A phenylalanine on a strand of the iron-sulfur cluster assembly accessory protein, our target, offered the starting minibinder both an aromatic ring to lean on and a backbone to pair with. All structures and outcomes here were computed, with no measured affinities behind them.

Target: MLTVTATAKEKLKETLQEQTTDPEEAIRLIPDPSDPNQLSFTLDKEKEGDHVVESEDGRKVLLVAPDLAPALGEMVMDYQETPEGAGYTISKLAPGK

Starting binder: RLLRPPIYLPGGPGMGFVRVEDDDGNPVVAMFEVEDDELVFTVYNPSDEQYRRLRREAERILERVKREYPEPEKLELRIVRERR

Predicted starting complex, target first:
């Protein structure tokens, strides 16, 4: 199951609020249609079987379809702002070593 | 309505996701990564048609990864079919 950090949830919510006023829309994580080394986002409404991530206030912010969710396994989505750039990271849970 | 924020995956060209469909439009997604001189694709419950299409895509991705791999002749393709 994909884990989404609190920081990433807040940024997802922020982005969602900038993109839509429809309370039933959320961000859907998808494999990028043009680049296998990338994931991308689209706006969508929840569908049967989706894995749903909610922000702290209960707003649905991220949807992961049942075809993608197993492939993400035990990965973690985080968000960071660095001098080199701002963006999301998706990585495996690192063991302590 | 495609949004393309920066989303960073580890492993560069050696890690990613590939989606294939059968003739009926039923999708499956495999995750791939390089580990110990293997380019490993992991896919859950593919149909035989999905598996064949995945293998074709995986061979194309293998050739691309080899272009940047230190010892390309050592890199082997592996597809792991998981049942869940």
């Amino acid at each position: 199951m994909l884990t989404v950090t609190a920081t990433a949830k807040e940024k997802l919510k922020e982005t969602l609020q900038e993109q839509t006023t429809d309370p039933e829309e959320a961000i859907r994580l998808i494999p990028d249609p043009s680049d296998p080394n990338q994931l991308s986002f689209t706006l969508d409404k929840e569908k049967e079987g989706d894995h749903v991530v909610e922000s702290e206030d209960g707003r649905k912010v991220l949807l992961v379809a049942p075809d993608l969710a197993p492939a993400l396994g035990e990965m973690v989505m985080d968000y960071q702002e660095t001098p080199e750039g701002a963006g999301y990271t998706i990585s495996k849970l690192a063991p302590g070593k | 309505r495609l949004l393309r924020p920066p989303i960073y995956l580890p492993g560069g060209p050696g890690m990613g996701f590939v989606r294939v469909e059968d003739d009926d439009g039923n999708p499956v997604v495999a995750m791939f990564e390089v580990e110990d001189d293997e380019l490993v694709f992991t896919v859950y419950n593919p149909s035989d048609e999905q598996y064949r299409r995945l293998r074709r895509e995986a061979e194309r991705i293998l050739e691309r990864v080899k272009r940047e791999y230190p010892e390309p002749e050592k890199l082997e393709l592996r597809i792991v079919r998981e049942r869940r």

That phenylalanine, target F41, met binder L3, P5 and I7. Binder Y8 paired with the backbone of target Y88 and I90, while binder F17 lay among target L39, L68, A71, L72 and M75. Each variant was compared with the working design, the best up to that point.

## Variant 1: P5I

P5I raised predicted affinity and was kept. Like proline, this loop isoleucine touched target F41 and Y88. Binder L3 gained target T42 and L43, so a more flexible loop may have seated its neighbors better, despite a lost salt bridge to target D32.

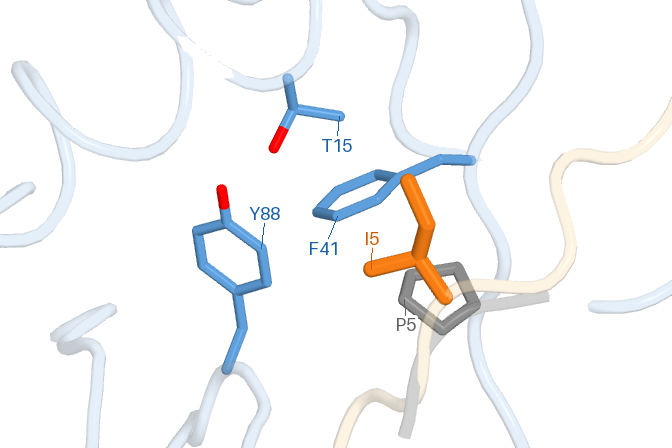
P5I, old side chain gray and new orange, with target T15, F41 and Y88 in blue. These views use one predicted model apiece and draw its polar contacts as dashes; a bond that most other predictions lack is treated as absent in the text.

## Variant 2: I7W

With I7W, predicted affinity fell sharply. On the binder's first strand, tryptophan reached additional target residues, including L29 and M77, but binder Y8 lost its backbone hydrogen bond to target I90. The bulky ring probably pried the paired strands apart.

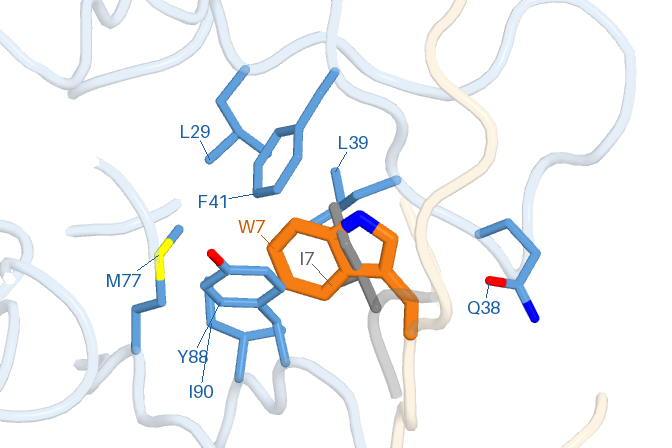
I7W near target L29, F41, M77 and I90.

## Variant 3: R1M+I7F+M31S

Predicted affinity was far lower for R1M+I7F+M31S. Binder F7 reached the same target residues as tryptophan had, suggesting similar crowding. However, binder S31 also gave up target M75, so the cause remained uncertain.

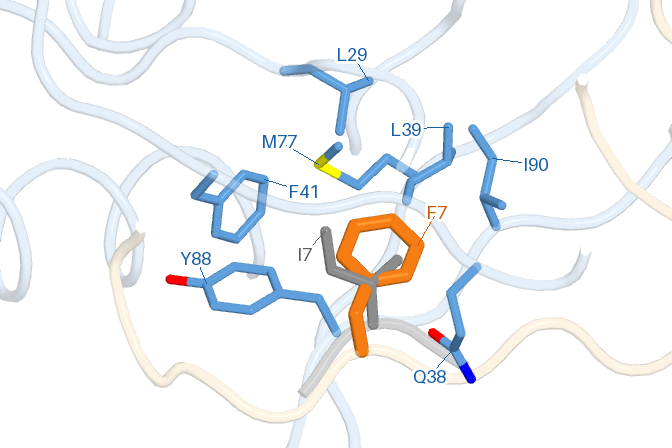
I7F among target L29, L39, F41 and M77.

## Variant 4: L3W+Y8S+G16N

L3W+Y8S+G16N lowered predicted affinity greatly. No reliable binding arrangement emerged, leaving no new contacts to interpret. Previously, binder L3 had rested against target F41, binder Y8 against target T89, and binder G16 had grazed target P36 and N37.

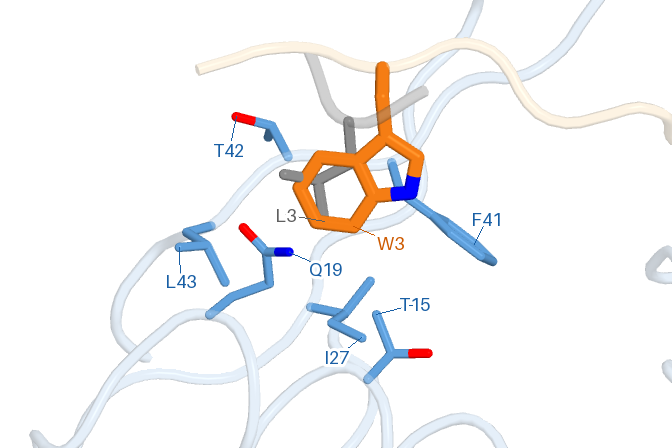
L3W with target Q19, F41, T42 and L43.

## Variant 5: I5P+P10L+V29A

Predicted affinity fell with I5P+P10L+V29A. Binder L10 added backbone pairing with target I90, but the restored proline lost target F41, and the small alanine on the third strand lost target P31 and D67. Those losses plausibly outweighed the gain.

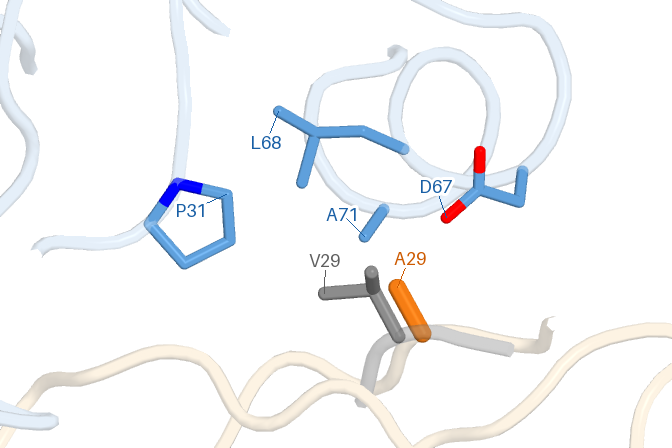
V29A beside target P31, D67 and L68.

## Variant 6: E33T

E33T gave lower predicted affinity. This third-strand glutamate had formed a salt bridge with target K92, whereas the shorter, neutral threonine made no lasting contact. The charge pair apparently mattered.

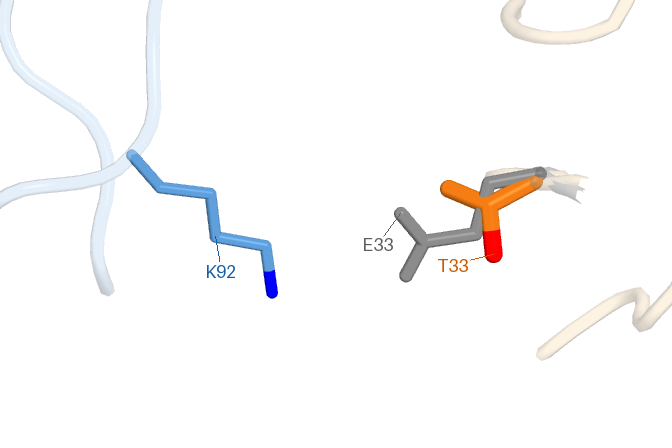
E33T with target K92.

## Variant 7: L2I+P10F+V18L

Predicted affinity rose with L2I+P10F+V18L, and all three edits entered the working design. Binder F10, on the first strand, touched target T89 and S91 and formed backbone hydrogen bonds with target I90 and K92. Proline lacks an amide hydrogen, so replacing it probably extended the pairing, though that edit was never isolated. Binder I2 still met target P33, and binder L18 stayed off the interface.

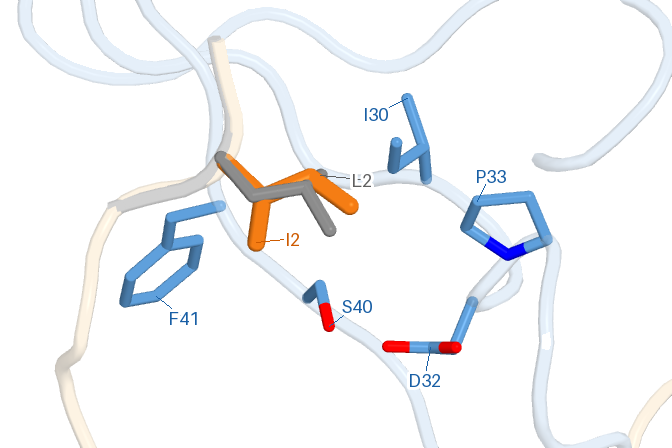
L2I near target D32, P33 and S40.

## Variant 8: L9P+F10L+G16Q

For L9P+F10L+G16Q, predicted affinity was much lower, and the binder could not be placed reliably. Binder L9 had contacted target L39 and I90. Proline there may have distorted the strand, but the other edits could also have contributed.

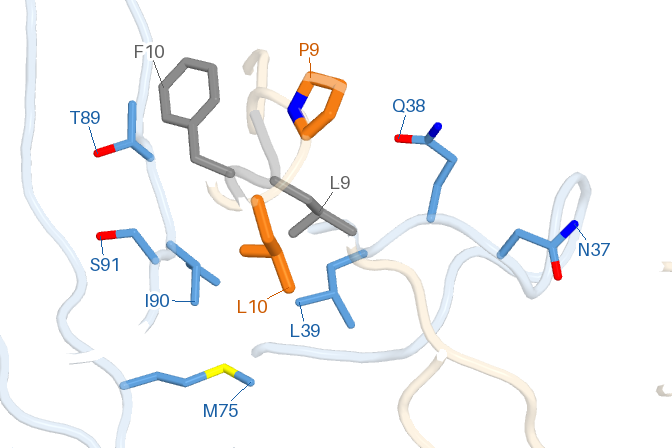
L9P+F10L with target L39, T89, I90 and S91.

## Variant 9: L3I+I7F+M15K

A large fall in predicted affinity followed L3I+I7F+M15K. The modelled complex was too uncertain to interpret. Bulk at binder position 7 was again a suspect, as was introducing charge where binder M15 had touched the nonpolar target M75.

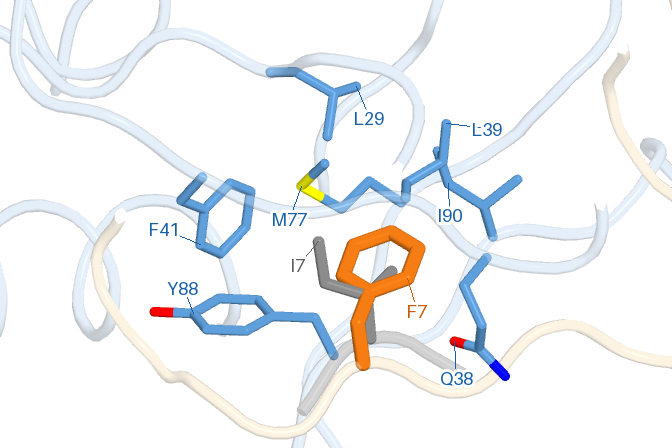
I7F with target L39, F41, Y88 and I90.

## Variant 10: Y44F

Y44F left predicted affinity essentially unchanged and was not adopted. Either ring, on the binder's fourth strand, lay against target P70, suggesting that the hydroxyl contributed little.

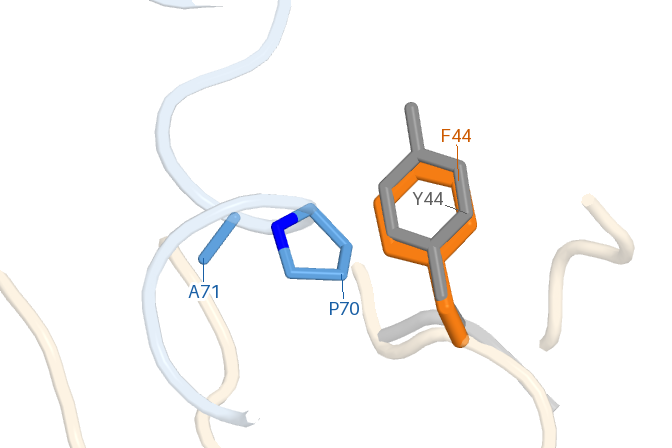
Y44F beside target P70 and A71.

## Variant 11: L3V

L3V lowered predicted affinity. Valine kept leucine's target partners, yet binder I2 lost target P33 and binder I5 lost target F41. The shorter, beta-branched side chain may have shifted the surrounding loop.

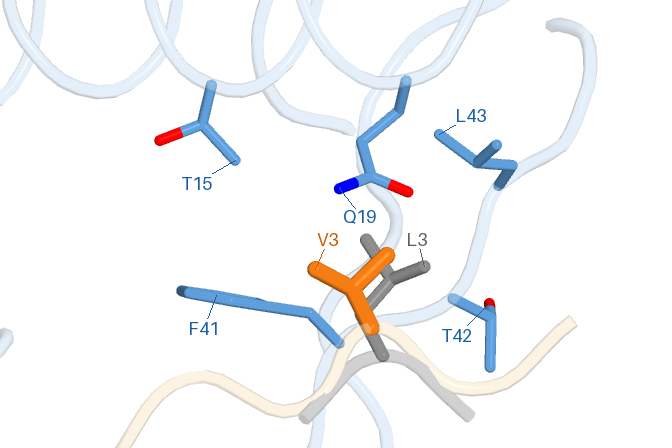
L3V near target Q19, F41, T42 and L43.

## Variant 12: I7L

Predicted affinity was lower with I7L. Leucine retained target L39, S40, F41 and I90 and added Y88, so the contacts did not explain the fall. Isoleucine's shape and preference for strands may have suited this position better.

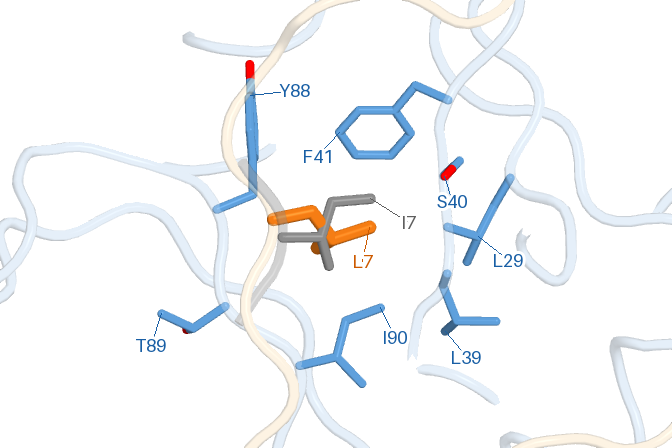
I7L among target L39, F41, Y88 and I90.

## Variant 13: M15L+M31V+L54V

M15L+M31V+L54V had higher predicted affinity and became the working design. Both methionines had touched target M75. Now binder L15 kept its loop's backbone bond to target N37, binder V31 met target A71, and binder R84 gained target P70. Binder V54, in the helix, had no persistent target contact. Smaller side chains may have let the sheet settle against the target helix, but no single edit could be credited.

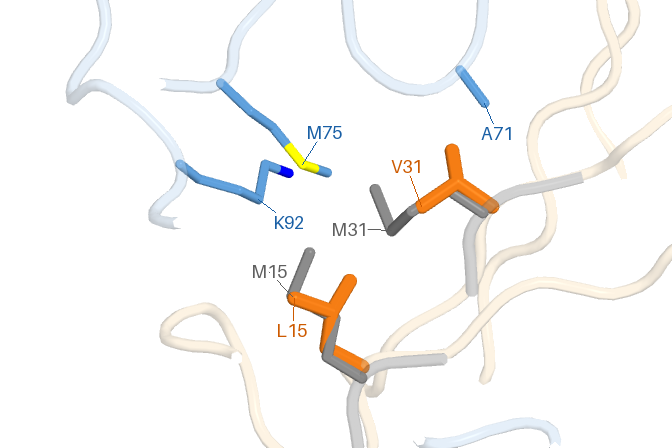
M15L+M31V with target A71, M75 and K92.

## Variant 14: F10S+F17W+P27H

With F10S+F17W+P27H, predicted affinity fell. Binder S10 preserved the backbone pairing but lost target T89. On the second strand, binder W17 gained target P31 and a hydrogen bond to A71 while losing L68 and M75, and binder H27 only brushed target D67. Poorer nonpolar packing was a plausible cause.

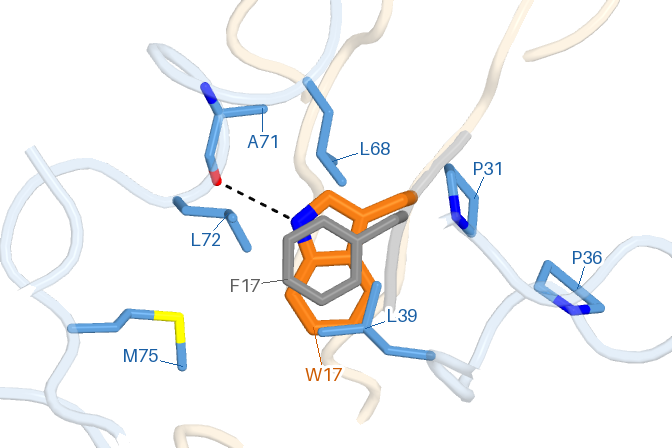
F17W among target P31, L39, L68, A71 and M75.

## Variant 15: R1Q+I2S+G16Y

Predicted affinity fell steeply for R1Q+I2S+G16Y, with no dependable model of the complex. Serine removed the hydrophobic side chain that had met target P33, while tyrosine added bulk near target P36 and N37. Either could have hurt.

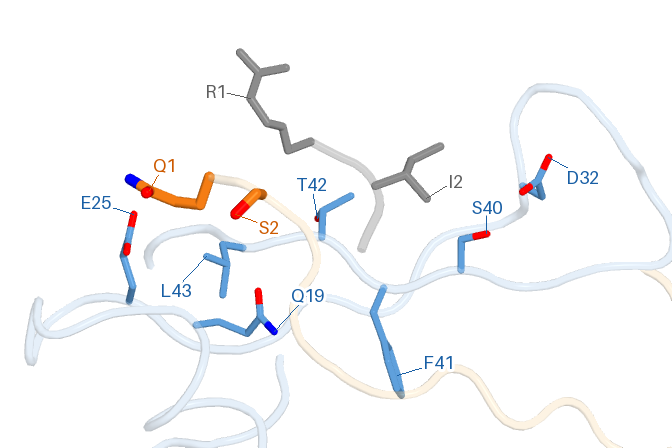
R1Q+I2S, laid onto the earlier design's pose, near target D32, F41, T42 and L43.

## Variant 16: G16H

G16H alone made predicted affinity far lower and left the binder's placement unresolved. This second-strand glycine had only skimmed target P36 and N37, but perhaps there was no room for a side chain, or the backbone needed glycine's flexibility. Either explanation fitted the earlier asparagine, glutamine and tyrosine variants.

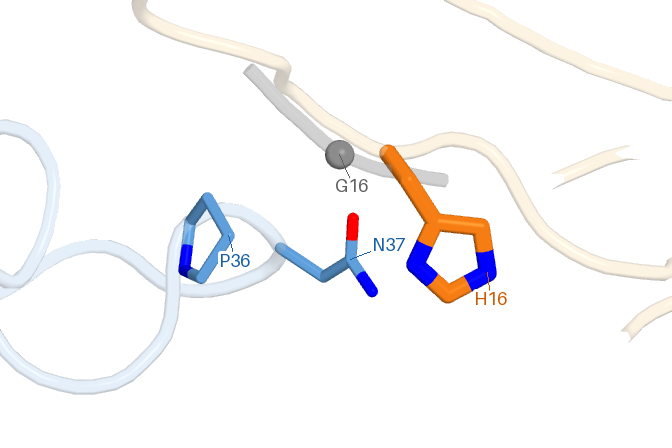
G16H beside target P36 and N37.

## Variant 17: G16I+V29M+F32V

G16I+V29M+F32V brought a large drop in predicted affinity and no trustworthy bound structure. Binder V29 had contacted target D67 and L68, and binder F32 had met target P36. Losing the glycine may have been enough by itself.

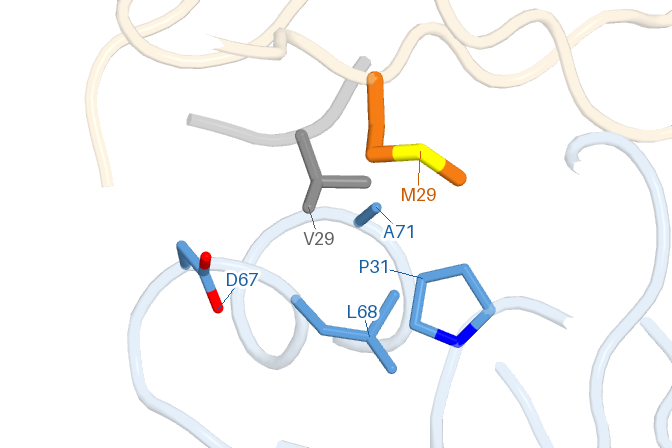
V29M near target P31, D67, L68 and A71.

## What this target wanted

Variant 13 was the best overall, carrying L2I+P5I+P10F+M15L+V18L+M31V+L54V. Its interface was confidently modelled, and its predicted affinity was far higher than the starting binder's.

Final binder: RILRIPIYLFGGPGLGFLRVEDDDGNPVVAVFEVEDDELVFTVYNPSDEQYRRVRREAERILERVKREYPEPEKLELRIVRERR

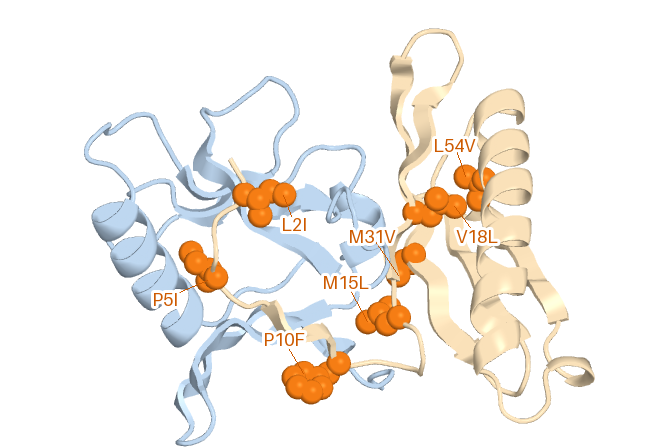
The whole final complex, target pale blue and binder pale orange, with side chains that differ from the start as orange spheres.

The predictions favored a binder whose positions 6, 8 and 10 paired with the backbone of target Y88, I90 and K92, with phenylalanine at 10 in the best design. Around target F41, they preferred aliphatic side chains of particular shapes: leucine at binder position 3 and isoleucine at 5 and 7, with binder L9 covering target L39 and I90 nearby.

Against the target's helical face, the favored design placed aromatic F17, compact V29 and V31, and a ring at 44, where tyrosine and phenylalanine served about equally. Glutamate at binder position 33 was preferred for meeting target K92.

The predictions argued against proline at binder position 5 and, less directly, at 9 and 10. Above all, they favored keeping glycine at binder position 16 and avoiding aromatic rings at 7: every large fall in predicted affinity involved one of those two positions.